# Side-chain substitutions in a nanobody against Daphnia dual specificity protein phosphatase 23

The target is dual specificity protein phosphatase 23 from Daphnia. The site is a group of helices and adjoining loops, including the end of the chain shown, and the binder is a 121-residue nanobody.

Target sequence: MDSSTPRNFSWLEDGKIAALAFPEKREDLEFLANQGIRYLVTLTKELKPRVEEVPALIGINICVDDYCTFTLEQVQQFISICEKALEKKEGIAVHCRAGIGRTGTLLACYLVRFKQLKPEEAILHVRTARPHSIETVEQEKTVADYFKFLYLEQAC

Starting nanobody: QWQLVESGGGLVQAGGSLRLSCTASGFTVSENPNGWYRQTAGNEREWVAWILRYGFTYYADSVKGRFTISRDNAKNTVYLQMNSLKPEDTAVYYCAALDLGFGPRKRKRYWGQGTPVTVSS

Co-folded model of the target and the binder:
Amino acid sequence: MDSSTPRNFSWLEDGKIAALAFPEKREDLEFLANQGIRYLVTLTKELKPRVEEVPALIGINICVDDYCTFTLEQVQQFISICEKALEKKEGIAVHCRAGIGRTGTLLACYLVRFKQLKPEEAILHVRTARPHSIETVEQEKTVADYFKFLYLEQAC
Amino acid sequence: QWQLVESGGGLVQAGGSLRLSCTASGFTVSENPNGWYRQTAGNEREWVAWILRYGFTYYADSVKGRFTISRDNAKNTVYLQMNSLKPEDTAVYYCAALDLGFGPRKRKRYWGQGTPVTVSS
């Protein structure tokens, strides 16, 4: 049904993590809930969806400017939400304005963490599934930095 | 409890080869990142190689083209084939595994006891 499908919506991993452009209408948010999505992660600073109108959704903000990237702390915050959702077998949606740059960056980090892909493989996977994703070299570097942090740096 | 036991270290001439083994218990090597680090006296452990859940392999620049990491899931064992060895490869080699469990648990690395490798000139 085209009227209820949010712009640029797709599952990166069925039932687990999806991405979309900014969900402008209540119907967009209701669609997410009906797909089994519990967590909506908003990456835009300039405008927020009215997640409170759909009680089944939990809204989480990890806000950055357009064409900018995330700190390691912000990536870790996003991954923690994903861990919680996967443990409870609940879906996650992540969005920015267009659902490609900022959104794609965090989707690639998801693949590094949960599919154990190297940065270039994760970026390629996201770009193949969602064309034009991950718009800046700084966003690509964030994926690489997360891989290094996760796999290479710490001895505990 | 997760445990890792290395074997296969020893003395080898420069240009020679050596194969290290790491047998895991308490977890499955196909489900978790496994790899090798090495340590020389007075230095921190240096990452050497990883093999990840889906079989992707990564290597430190200093060993690319000379070392190959692999695994045998039936034996729950990870291998490091070291070819064209140089004196600078002399170190104690540690098997490592990374527990990426859910919840508040952070990345936790588990280590073997280490197996010494000496490459003579």

Every structure and binding change here is computed, with nothing measured in the lab. Numbering runs sequentially along each chain, not by an antibody scheme.

In the starting model, the nanobody's three binding loops, CDR1 to CDR3, gather around target Y151. Each mutant is built on and compared with the working design, the best one so far.

1. Is it true that G101N, in CDR3, would leave binding unaffected? Prediction: yes, essentially unaffected. The glycine only grazes target E83 and R113, and asparagine makes no lasting contact, so the added amide seems to have little to do. G101 stays.

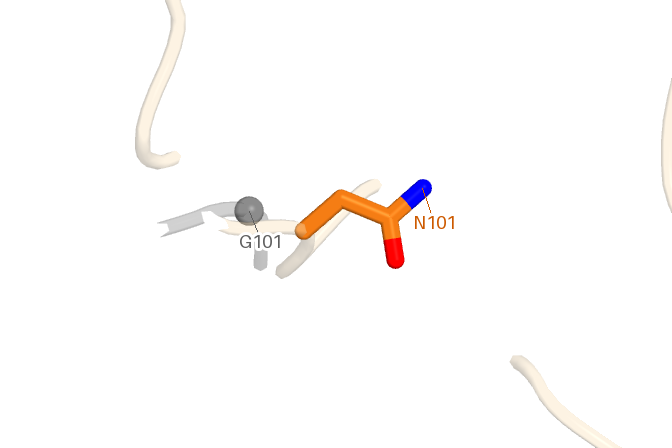
G101N, with no target residue near enough to draw; close-ups show the old side chain in gray, the new in orange and target residues in blue. Here and below, any dashes link polar atoms that lie close in one sampled model; the description keeps to bonds found in a majority of the models.

2. Does the Y58R mutant, in CDR2, bind less well than the working design? Prediction: yes, far less well. Tyrosine rests against target K118 and F147, while the arginine mutant cannot be placed reliably. Losing a ring beside phenylalanine and adding positive charge beside lysine are both plausible costs.

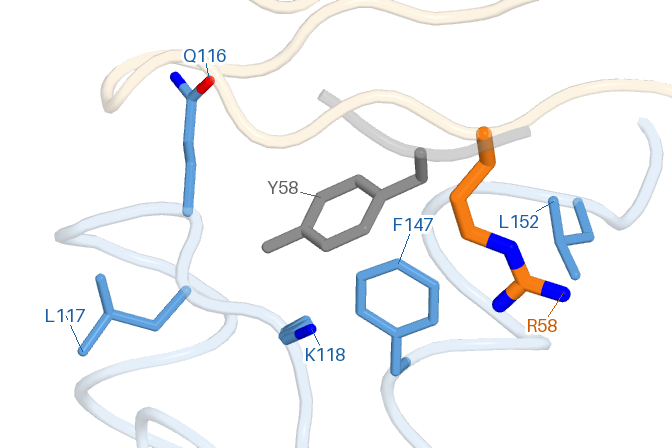
Y58R with target Q116, L117, K118, F147 and L152.

3. Is binding preserved with R107L, in CDR3? Prediction: no, it is reduced. Arginine lies against target F149 and L150. Leucine might seem suited to these greasy neighbors, but the model finds no dependable pose for it. Arginine's reach or polar tip may matter.

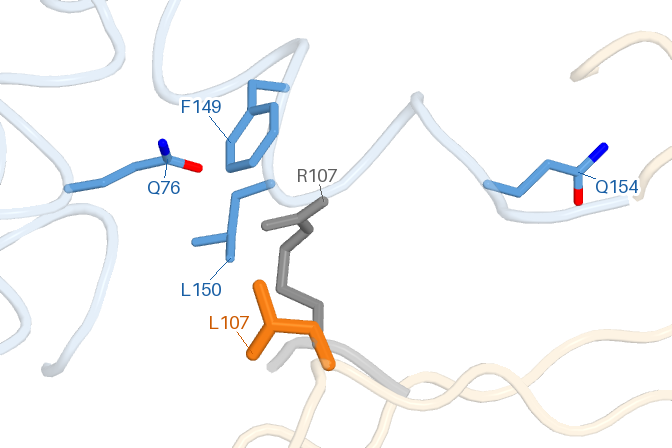
R107L with target Q76, F149, L150 and Q154.

4. Compared with the working design, does G103K in CDR3 improve binding? Prediction: no, binding declines. Glycine brushes target E83 and E87, acids that could attract a lysine, yet the mutant's placement is uncertain. The loop may need glycine's small size or flexibility.

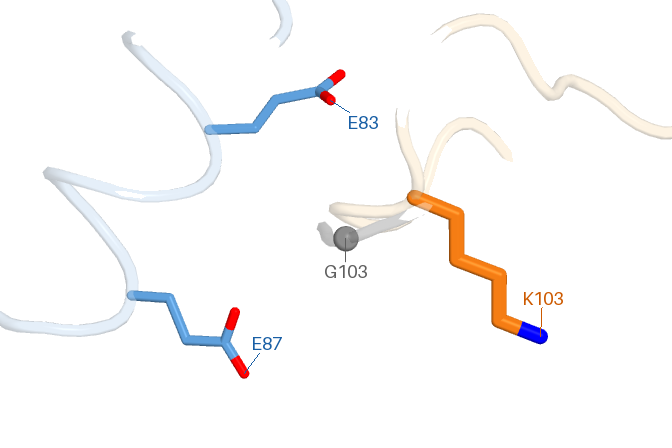
G103K with target E83 and E87.

5. What does P104H, in CDR3, do to binding strength? Prediction: it increases. Neither residue holds a steady contact with the target, but the neighbors shift. Binder R107 gains hydrogen bonds to the backbone of target F149 and L150, and binder L100 meets target Q116, while binder F102 leaves target F114. Removing proline's rigid ring may let the loop settle better. P104H is carried forward.

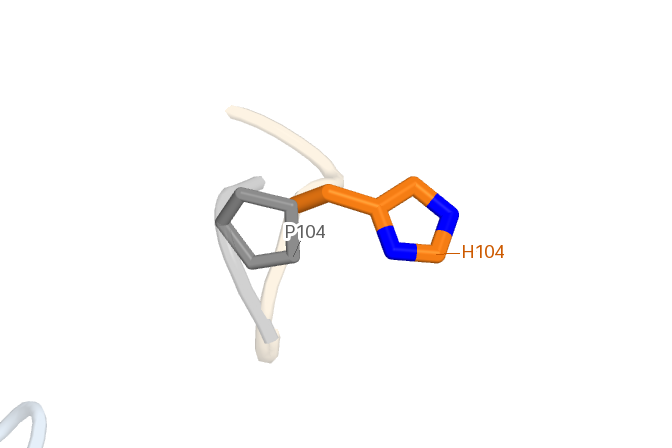
P104H, with no target residue close enough to show.

6. Does F56Y, in CDR2, retain, exceed or fall short of the working design's binding? Prediction: it retains it. Both rings sit against target L117 and E121, and the added hydroxyl finds no new partner. F56 stays.

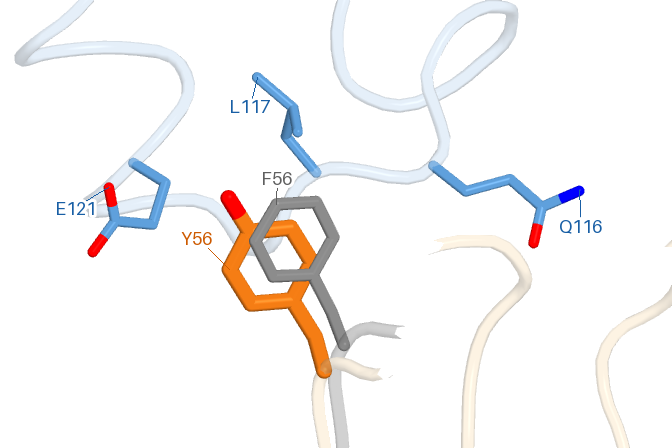
F56Y with target Q116, L117 and E121.

7. Would F102L, in CDR3, leave binding unaffected? Prediction: no, binding would drop. Phenylalanine lies across target E83 and E87, whereas leucine reaches only E83. The smaller side chain probably covers less of this surface.

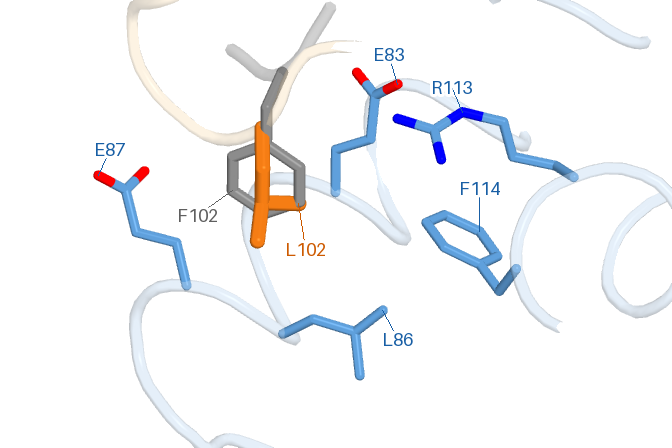
F102L with target E83, L86, E87, R113 and F114.

8. Does the R53K mutant, in CDR2, bind less well than the working design? Prediction: no, it binds better. Both residues lean on target Q116 and hydrogen-bond to it through their own backbone, and both are positively charged. The contacts do not explain the gain. R53K joins the working design.

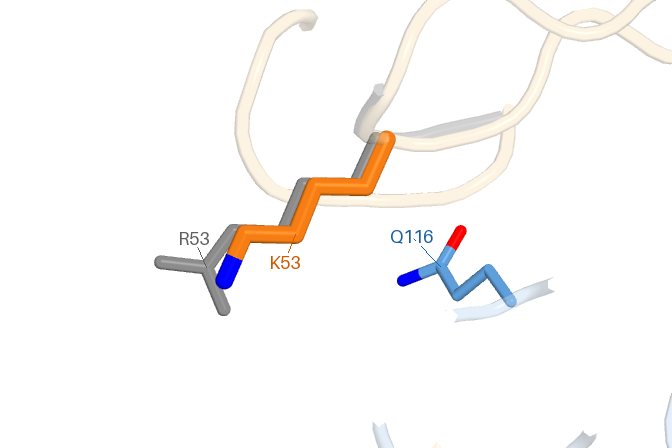
R53K with target Q116.

9. Is binding preserved in the F102I mutant? Prediction: no, it is greatly reduced. The ring's packing against target E83 and E87 gives way to glancing contact with target E83, L86 and R113. Binder L100 gains a backbone hydrogen bond to target R113, apparently too little to compensate. Isoleucine branches close to the backbone and may fit this loop poorly.

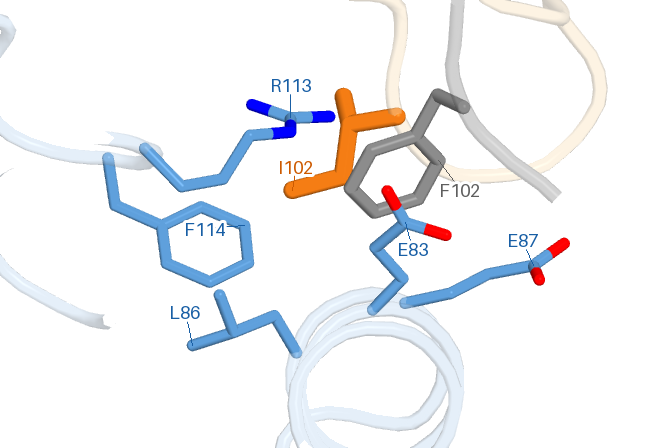
F102I with target E83, L86, E87, R113 and F114.

10. Does F102R improve on the working design's binding? Prediction: no, binding declines. Arginine could in principle pair with target E83 or E87, but it loses the ring's contacts there and forms no stable replacement. Hydrogen bonds do appear from binder Y58 to the backbone of target K118, and from the backbone of binder L100 to target R113. Ring shape seems more useful here than complementary charge, and F102 stays.

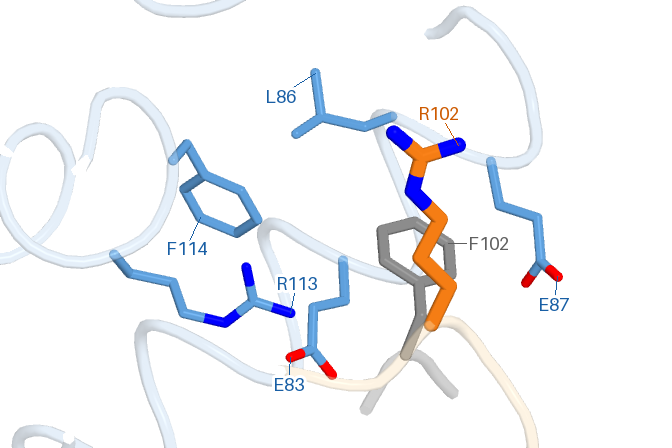
F102R with target E83, L86, E87, R113 and F114.

11. How does R105L, in CDR3, affect binding strength? Prediction: it increases. Arginine has no settled partner, while leucine rests on target Q76. Binder H104 now also touches Q76 and hydrogen-bonds to its backbone. Nearby, binder L100 trades target Q116 and Y151 for R113, and binder G101 loses its backbone hydrogen bond to that arginine. The gain may owe as much to the reseated loop as to leucine itself. R105L is carried forward.

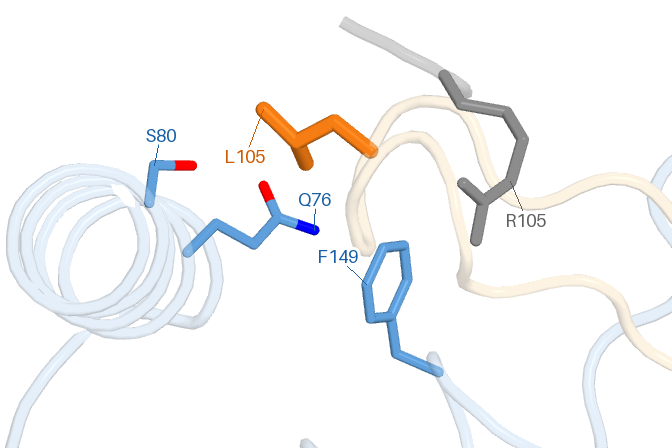
R105L with target Q76, S80 and F149, the old binder laid onto the new pose.

12. Does H104G retain, exceed or fall short of the working design's binding? Prediction: it falls far short. Histidine now nestles among target Q76, I79, E83 and Y146. It hydrogen-bonds to target S80, Y146 and the Q76 backbone, and through its own backbone to E83. Glycine only skims E83, binder L105 leaves target Q76, and binder R107 loses its hydrogen bond to target L150. Although binder L100 regains target Y151, the loop appears to have lost an anchor.

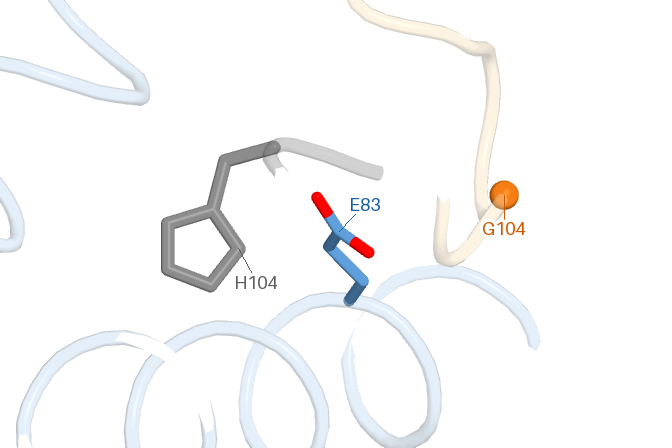
H104G with target E83, the old binder laid onto the new pose.

13. Is it true that Y58K would leave binding unaffected? Prediction: no, binding would drop sharply. Tyrosine here contacts target K118, F147 and L152, and the lysine mutant yields no trustworthy pose. As with arginine, a flexible positive side chain seems a poor match for this greasy patch edged by lysine.

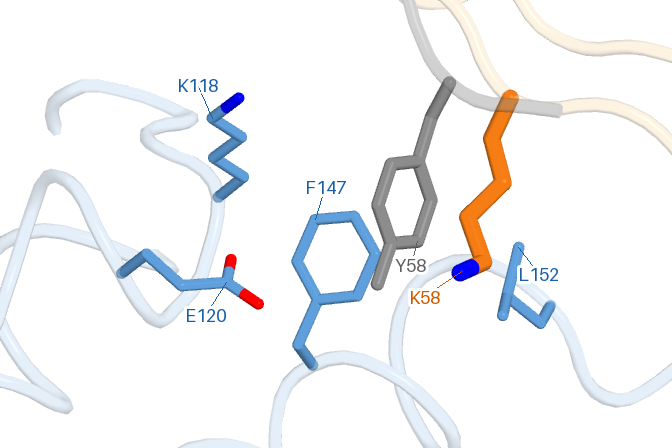
Y58K with target K118, E120, F147 and L152.

14. Does the H104Y mutant bind less well than the working design? Prediction: yes, far less well. Histidine's network shrinks to a faint contact with target E83. Binder L105 and W111 lose target Q76 and Q154, respectively, though binder L100 recovers target Y151 and a backbone hydrogen bond to target R113. Tyrosine is probably too long, with its polar group misplaced for histidine's partners.

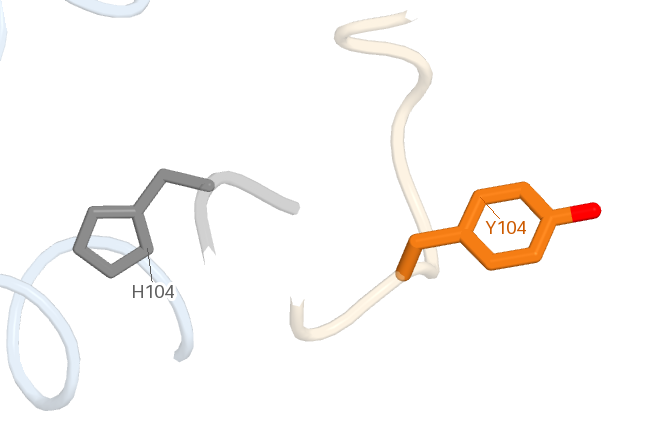
H104Y, the old binder laid onto the new pose, with no target residue near enough to draw.

15. Is binding preserved with R109N, in CDR3? Prediction: no, it is greatly reduced. Arginine hydrogen-bonds to the backbone of target Y151 and E153, while the shorter asparagine bonds to that of A155. Binder H104 also loses target Q76 and I79, suggesting that the disturbance spreads along the loop. New contacts from binder Y37, G101 and F102 to target Q154, R113 and E83, respectively, do not appear to offset this. R109 stays.

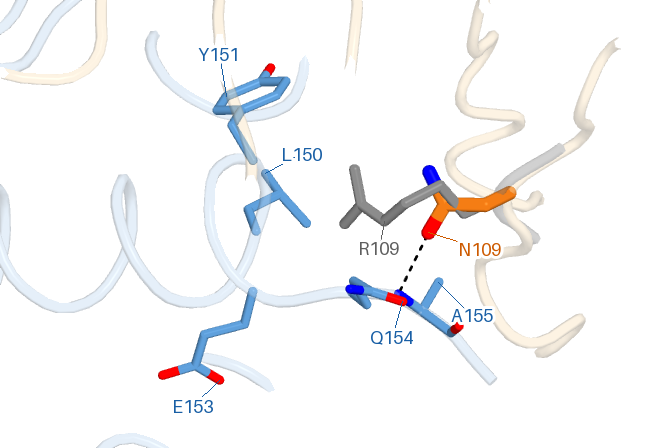
R109N with target L150, Y151, E153, Q154 and A155.

The best design overall carries R53K, P104H and R105L. It is predicted to bind far better than the start, with a confidently modelled interface.

Final nanobody: QWQLVESGGGLVQAGGSLRLSCTASGFTVSENPNGWYRQTAGNEREWVAWILKYGFTYYADSVKGRFTISRDNAKNTVYLQMNSLKPEDTAVYYCAALDLGFGHLKRKRYWGQGTPVTVSS

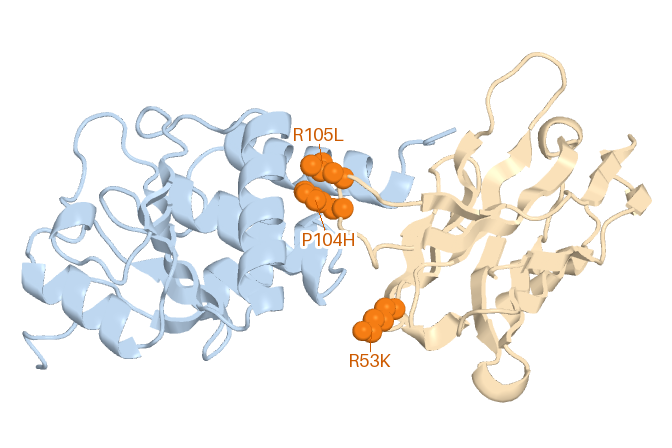
The final complex, with the target in pale blue, the binder in pale orange and the side chains that differ from the start as orange spheres.

So what does this target want? The modelled interface surrounds target Y151 with nonpolar side chains from binder P33, W50, L52 and L98. Beside these, the predictions favor tyrosine at binder position 58, against target K118, F147 and L152. Binder position 56 accepts phenylalanine or tyrosine, and 53 does better with lysine than arginine, for unclear reasons.

In CDR3, the predictions favor arginines at 107 and 109, long hydrogen-bond donors that reach the backbone near the target's end. They also favor histidine at 104, among target Q76, S80 and Y146, with leucine next to it at 105. Phenylalanine is the best residue tried at binder position 102, although it has no steady contact in the final model.

The predictions argue against positive side chains at binder positions 58, 102 and 103, shorter ones at 107 and 109, and glycine or tyrosine in place of H104. An acidic neighbor on the target is not, by itself, enough to make a positive charge pay off.